Student: A glutamine flanked by methionines and leucines marks this site on a homeodomain-like domain-containing protein from Hyphomicrobiales.

The target is: MKAQPITLSEAARLELEQWMQTASPDEQVRAQCILLAAAGARNNAISETMNLSQQAVGKWRKRYADMGLEGIKEPRRGRLPKFGADTVEQVVSLRFAHRSPGEPGTSWSIRKLARTSGMSFRTVQKIVKTAANQRPNS

The starting minibinder, 63 residues long, is: DDDDDDDDDDAILAALARLLELNAKIMASRGPTRRQRKIYRRLKKVLPKYERERERRRRRRRR

The two are predicted to dock like this:
Amino acid sequence: MKAQPITLSEAARLELEQWMQTASPDEQVRAQCILLAAAGARNNAISETMNLSQQAVGKWRKRYADMGLEGIKEPRRGRLPKFGADTVEQVVSLRFAHRSPGEPGTSWSIRKLARTSGMSFRTVQKIVKTAANQRPNS
Amino acid sequence: DDDDDDDDDDAILAALARLLELNAKIMASRGPTRRQRKIYRRLKKVLPKYERERERRRRRRRR
């Protein structure tokens, strides 16, 4: 049985631990699976420890590997998400970054920014519109 | 399964101990739910099993 390796920086590990303290019980279980996987635990050990099927453990490992913390969060339930200043600045930076000289406008679409940041399409749209109003024309 | 198993065992034990600490902290601050109590009990059960298995591996290698 081959588990996908997960490497966590100290910052990523701390983020998971901090988020876990306010997360739902299901989200806490998912975060703990990731923390054990990063320590080198195999799926069968994680499955026994967290009382999950090995399929569920593999699912959360893959989702975290693919999407980070956003891959293990529960779907939105209509409550307002809590956004840090760094997340908003990252969205603005990616939206208005030029990847090549002479490429005006955008590097990332609003849809891609929403998927990556975990914010709704409308939230990202508002952030980008506000930032664009503060910038000179192109 | 190889010589690197000792390093993994140490990391896994540290992670288990950390998770026990975090779960106890959550239960103390927010009151225990049935689910959190179950996770905590599971962690307490698993940690000493892992320590015994690590000790058995180390003794087999020390001859």
């Amino acid at each position: 049985m081959k588990a996908q390796p997960i490497t966590l920086s100290e910052a990523a590990r701390l983020e998971l631990e901090q988020w876990m303290q306010t997360a739902s019980p299901d989200e806490q279980v998912r975060a703990q699976c990731i923390l054990l996987a990063a320590a080198g635990a195999r799926n069968n050990a994680i499955s026994e420890t967290m009382n999950l099927s090995q399929q569920a453990v593999g699912k959360w490992r893959k989702r975290y590997a693919d999407m980070g913390l956003e891959g293990i969060k529960e779907p939105r339930r209509g409550r307002l998400p809590k956004f840090g200043a760094d997340t908003v600045e990252q969205v603005v930076s990616l939206r208005f970054a030029h990847r090549s000289p002479g490429e005006p406008g955008t590097s990332w679409s609003i849809r891609k920014l929403a998927r990556t940041s975990g914010m709704s399409f409308r939230t990202v749209q508002k952030i980008v519109k506000t930032a664009a109003n503060q910038r000179p024309n192109s | 399964d190889d010589d690197d198993d000792d390093d993994d065992d140490d990391a896994i034990l540290a992670a288990l101990a950390r998770l026990l600490e975090l779960n106890a902290k959550i239960m103390a601050s927010r009151g225990p739910t049935r689910r959190q109590r179950k996770i905590y009990r599971r962690l307490k059960k698993v940690l000493p099993k892992y320590e015994r298995e690590r000790e058995r591996r180390r003794r087999r290698r020390r001859r």

Tutor: Every structure and outcome here is a computed prediction about the interface, not a measurement. Residues belong to the binder unless we label them as the target's.

Student: In helix 1, I12 touches target A39, G40 and A41; L19, target Q32, L35 and L36; and L22, target E17 and M20. Tell me whether I12L, L19P and L22M affect binding.

Tutor: They seem to: predicted binding weakens greatly, and no reliable pose emerges. Proline probably disrupts the helix, though it isn't tested alone.

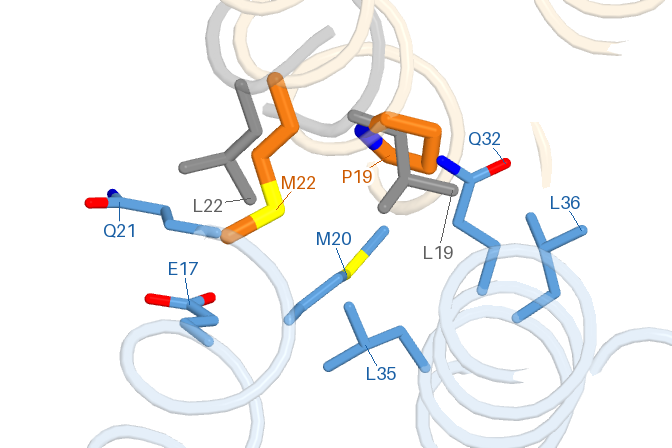
L22M and L19P near target M20, Q32 and L36, with old side chains gray, new ones orange and target residues blue. Here and below, any dashes link polar atoms that lie close in one sampled model; the text follows the consensus of the predictions, so the two can differ.

Student: I'm worried D1N, L22F, Q36N and R42Y might wreck binding. Q36 hydrogen-bonds to target Q28, and R42 to target E48's backbone. Should I be?

Tutor: No, predicted binding is about unchanged. F22 reaches target Q28 and Q32, and Y42 bonds to target E48, perhaps offsetting the bond that the shorter N36 loses.

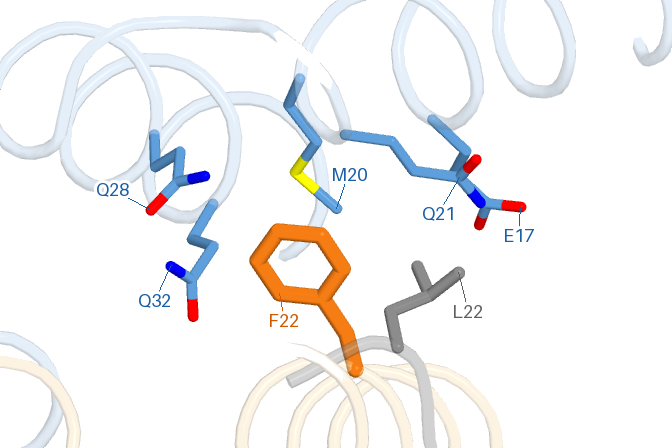
L22F near target M20, Q28 and Q32.

Student: R18 pairs with target E17, while I26, R30 and, faintly, K25 meet target Q21. Would R18H, K25M, I26V and R30M compromise the hold?

Tutor: Yes, it's predicted to loosen. R18's salt bridge, R30's hydrogen bond and I26's contact with target M20 disappear, and any could contribute.

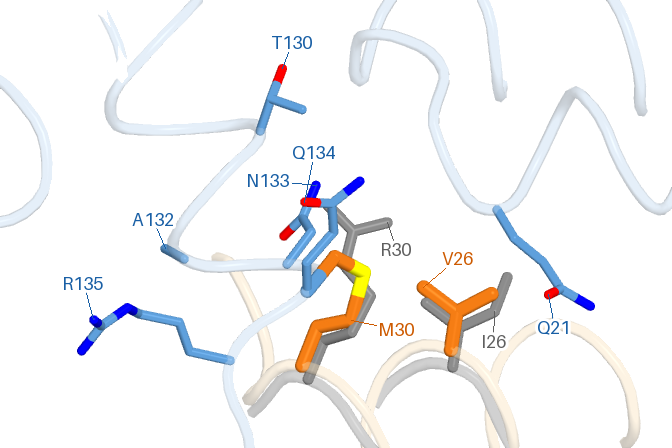
R30M and I26V near target Q21, with the old binder laid onto the new pose.

Student: I12 lies against target A39, which A15 grazes; K38 and L43 skim target N51 and T49, respectively. With I12K, A15V, K38Q and L43W, is binding stronger or weaker?

Tutor: Much weaker in prediction, with no dependable pose. Charge on a nonpolar patch, or added bulk, may be responsible.

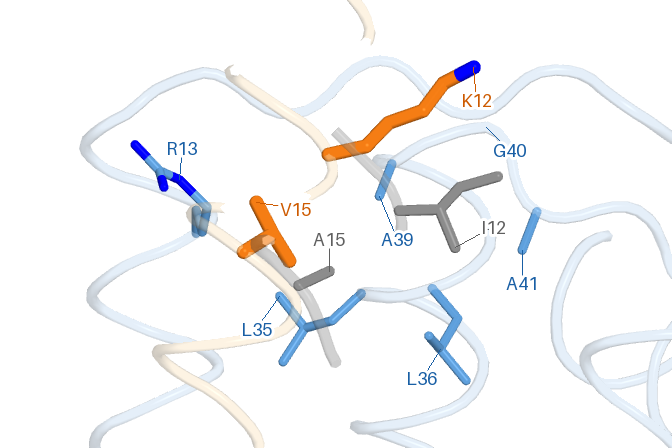
I12K and A15V near target L36, A39 and A41.

Student: A11 touches target A39, and V46 target T49. True or false: A11V, L22F, R42D and V46A cost some binding.

Tutor: False; predicted binding is retained. F22 reaches target Q28, possibly balancing the lost backbone bond at 42 and thinner packing at 46.

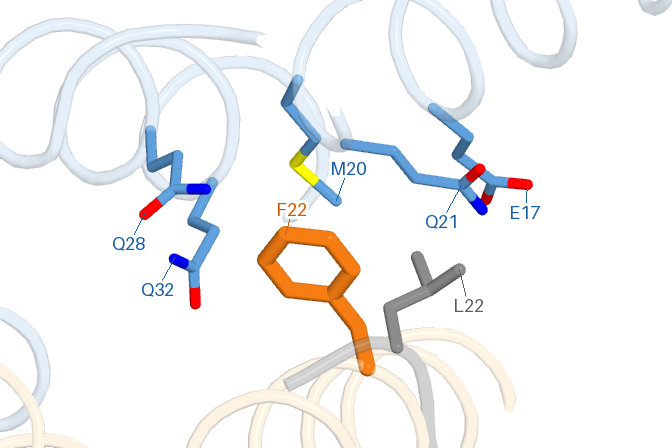
L22F near target M20, Q21 and Q28.

Student: In helix 2, R35 forms a salt bridge with target D26, and K49 with target E48. Is the L19M, R35H, V46I, K49R candidate stronger than the incumbent, still our starting design?

Tutor: No, it's predicted to be equivalent. Both bridges go, but M19 and H35 reach target M50, which may compensate.

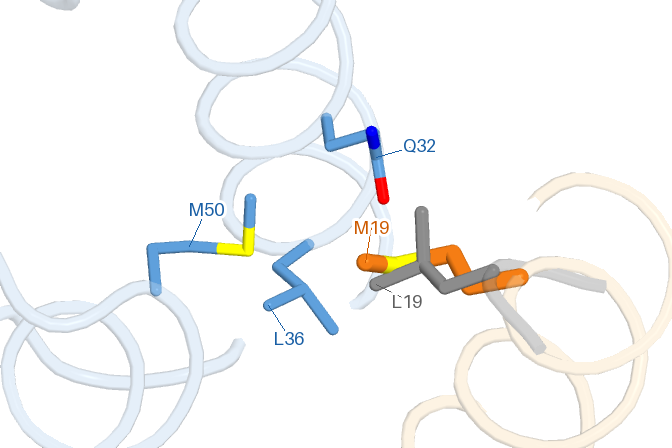
L19M near target Q32, L36 and M50, with the old binder laid onto the new pose.

Student: D4 and L13 lack steady contacts, A15 grazes target L35, L36 and A39, and R42 bonds to target E48's backbone. Do D4Y, L13I, A15E and R42N affect binding?

Tutor: They seem to: predicted binding improves, making this the incumbent. E15 covers that patch and pairs with target R13, while N42 keeps the backbone bond and touches target T49. Either might help.

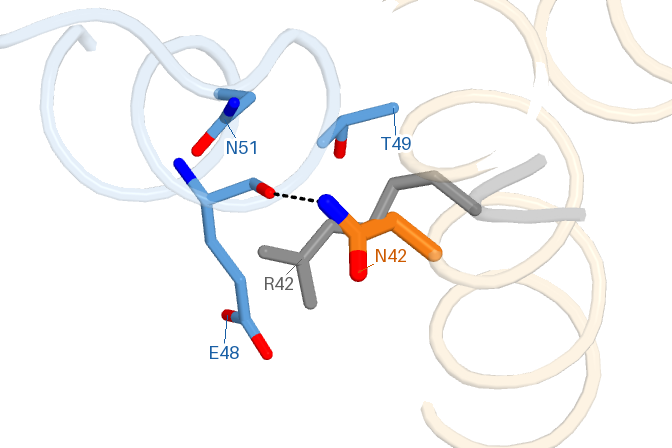
R42N near target E48, T49 and N51.

Student: D8 skims target A39, R35 pairs with target D26, I39 touches target M50, and V46 target E48. Should I worry about D8A, R35L, I39T and V46A?

Tutor: No, modelled binding stays about level. L35 settles against target P25, D26 and V29, perhaps making up for looser packing at 39 and 46.

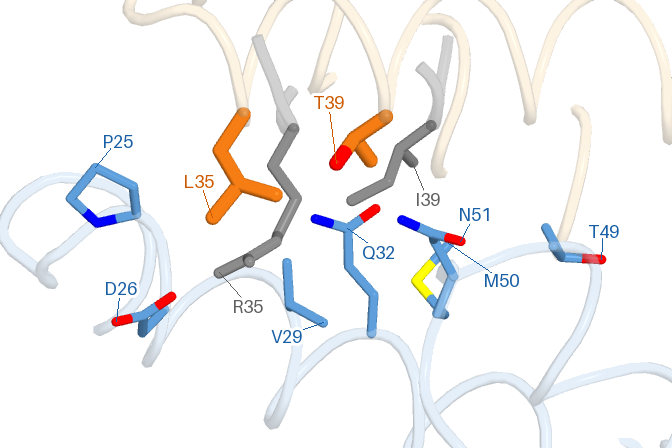
R35L and I39T near target P25, V29 and M50.

Student: E15 pairs with target R13, R30 now has no steady partner, and I39 touches target M50. Would E15A, R30S and I39T compromise the hold?

Tutor: Unlikely; the predicted hold is similar. E15's bridge goes, but R18 regains its bridge to target E17, so the two may be alternatives.

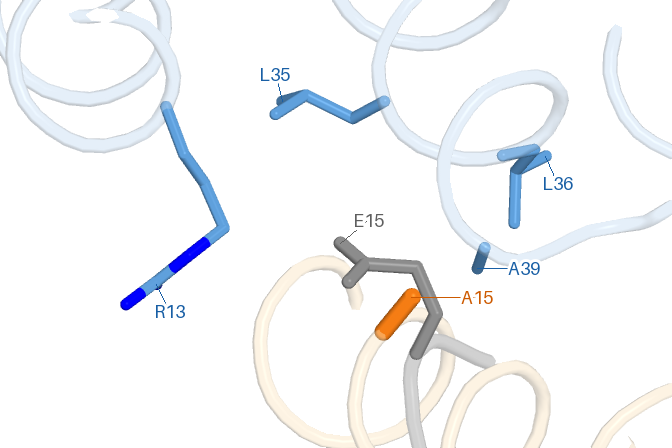
E15A near target R13, L35, L36 and A39.

Student: D3 has no steady partner, L22 touches target M20 and Q32, and R35 pairs with target D26. Pick the word for D3G, L22F and R35L: stronger or weaker?

Tutor: Stronger, by prediction, and this becomes the incumbent. F22 lies against target M20 and Q28, and L35 against target P25 and V29. Nonpolar packing plausibly suits both patches, though each replacement also appears in candidates that merely tie.

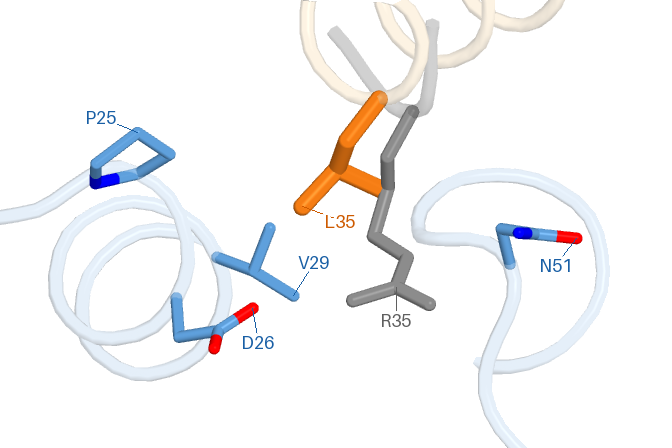
R35L near target P25, D26 and V29.

Student: L16 and L19 touch target L36, L35 touches target P25 and V29, and K45 skims target E48. True or false: L16Q, L19R, L35Y and K45E cost binding.

Tutor: True, predicted binding drops. Y35 leaves target P25, and R19 sits near the likewise positive target R13. Repulsion and polar groups against target L36 may outweigh the new hydrogen bonds from Q16 and Y35.

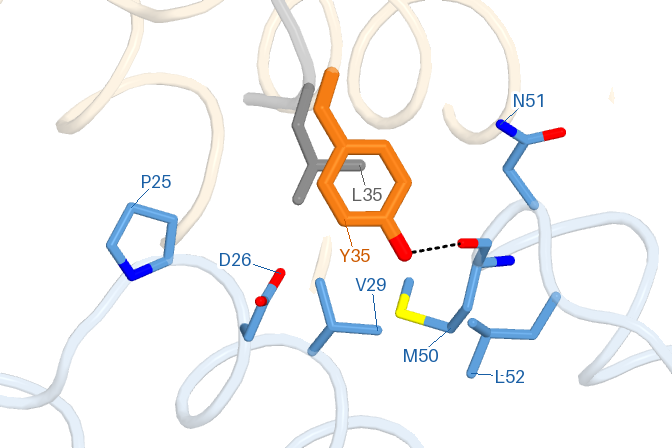
L35Y near target P25, V29, M50 and N51.

Student: I39 touches target V29 and M50, N42 bonds to the backbone of target E48 and T49, and D8 and K45 make only glancing contact. Does D8G, I39L, N42F, K45Y beat the incumbent?

Tutor: No, it's predicted to be far weaker. Phenylalanine's side chain cannot make those bonds, and both L39 and L35 lose target V29. Either loss could matter.

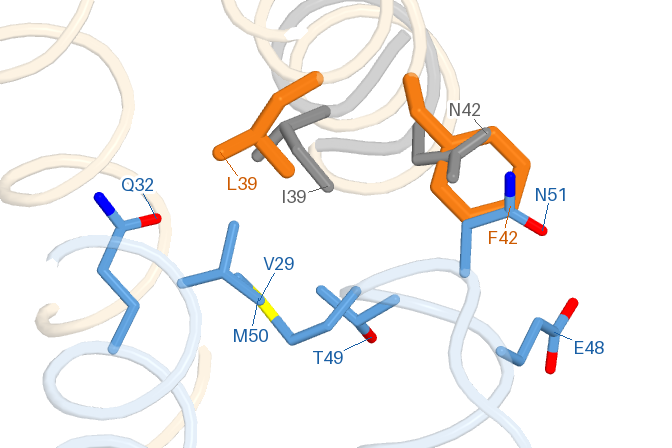
N42F and I39L near target V29, E48, T49 and M50.

Student: N23 hydrogen-bonds to target Q32, and V46 touches target E48 and T49. Tell me whether N23T, I39L and V46R affect binding.

Tutor: They seem to: computed binding weakens sharply. T23 loses the bond, L39 again misses target V29, and R46 takes over K49's bridge to target E48. Leucine's different branching at 39 is a suspect, but isn't isolated.

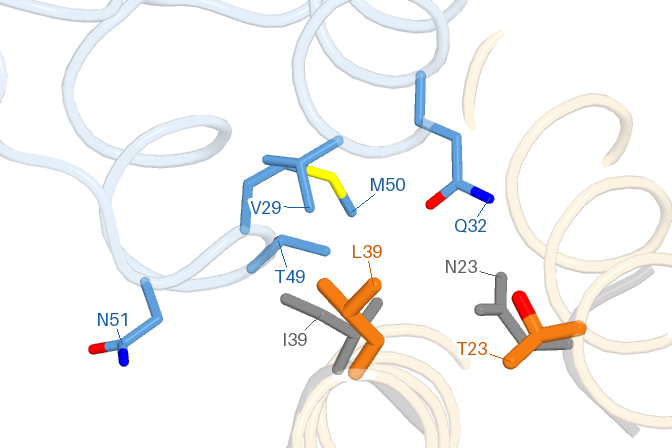
I39L and N23T near target V29, Q32 and M50.

Student: D5 and D10 lack steady contacts, V46 touches target E48 and T49, and Y50 target A45. Might D5S, D10T, V46A and Y50F wreck binding?

Tutor: No, they're predicted to enhance it, and this candidate becomes the incumbent. F50 keeps target A45, while A46 only brushes target T49. The contacts don't explain the gain.

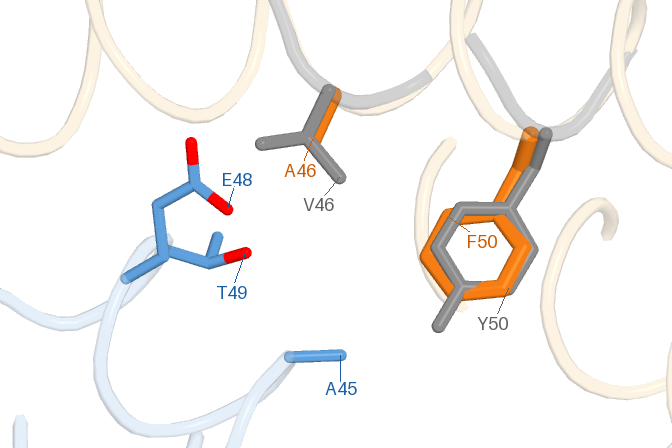
V46A and Y50F near target A45, E48 and T49.

Student: Y4 now rests on target R42 and bonds to its backbone. N23 bonds to target Q32, I26 skims target Q28, and K49 pairs with target E48. Would Y4Q, N23T, I26A and K49N compromise the hold?

Tutor: Yes, severely, the prediction says. T23 keeps its bond here, but positions 4, 26 and 49 disengage, and Q36 loses target P25 and Q28. Those losses probably add up.

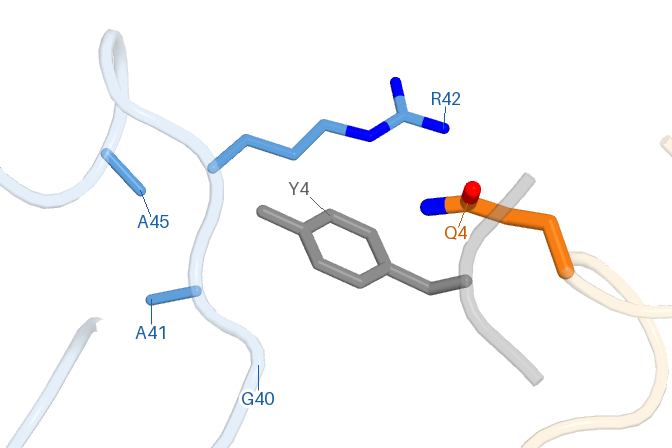
Y4Q near target G40, A41 and R42.

Student: A11 touches target A39, and F22 target M20 and Q28. With Y4H, A11W, F22Y and K49N, stronger or weaker?

Tutor: Weaker, as modelled. W11 keeps its contact and Y22 adds hydrogen bonds, but positions 4 and 49 again let go of target R42 and E48, which may cost more.

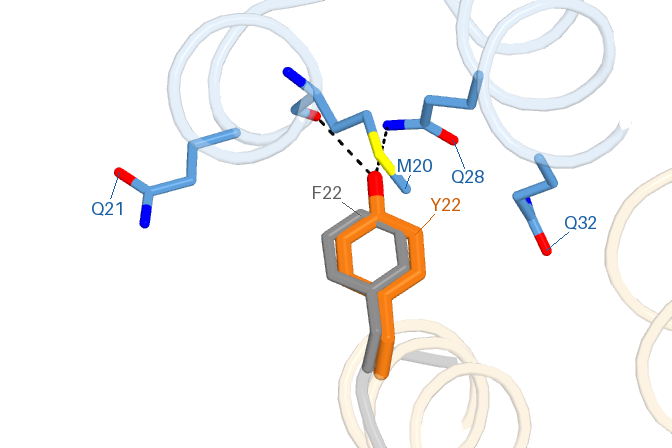
F22Y near target M20, Q28 and Q32.

Student: D2 grazes target R42, Q36 meets target P25 and Q28, K49 target E48, and F50 target A45. True or false: D2Y, Q36A, K49H and F50E cost binding.

Tutor: True, the predicted loss is large. None of the new residues holds a steady contact, and Y4 leaves target R42, so the damage is probably shared.

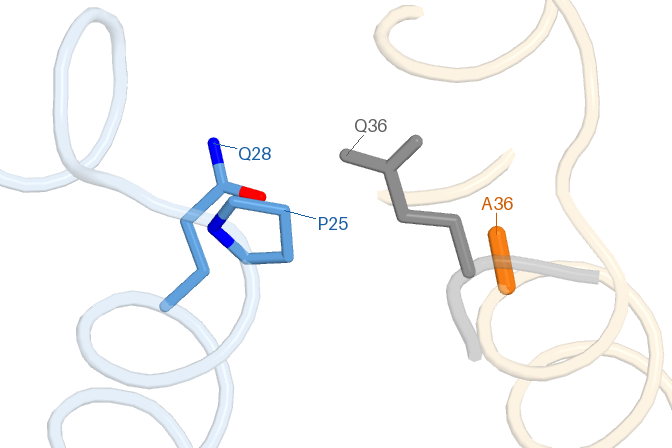
Q36A near target P25 and Q28.

Student: Which design comes out best?

Tutor: The incumbent, predicted to bind far better than the start, with a confidently modelled interface. It carries D3G, D4Y, D5S, D10T, L13I, A15E, L22F, R35L, R42N, V46A and Y50F.

Its sequence is: DDGYSDDDDTAIIAELARLLEFNAKIMASRGPTRLQRKIYRNLKKALPKFERERERRRRRRRR

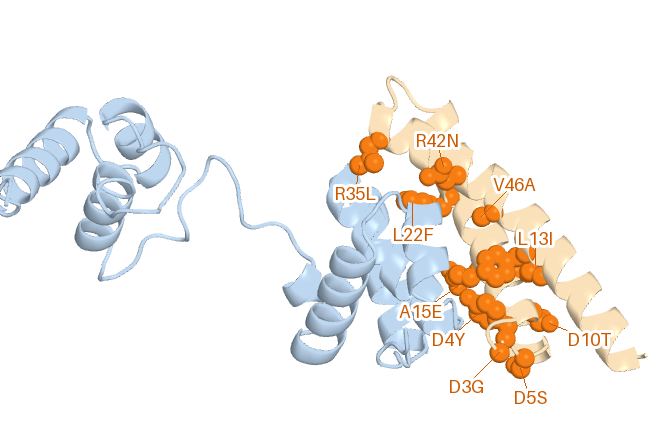
The whole final complex, with the target pale blue, the binder pale orange and side chains that differ from the start as orange spheres.

Student: What does this target want from a binder?

Tutor: The predictions favor nonpolar packing from both helices: I12 on target A39, L16 and L19 on target L36, F22 on target M20, L35 and I39 around target V29, and F50 on target A45. They favor hydrogen-bonding side chains alongside: N23 to target Q32, Q36 to target Q28, and N42 and Y4 to the target's backbone. E15 and K49 complement target R13 and E48, although each bridge is lost in a candidate that ties. Alanine suffices at 46.

Because replacements come in groups, individual verdicts are inferences. Still, the predictions disfavor candidates with proline in helix 1, positive charge at 12 or 19, leucine at 39, or several polar contacts removed together.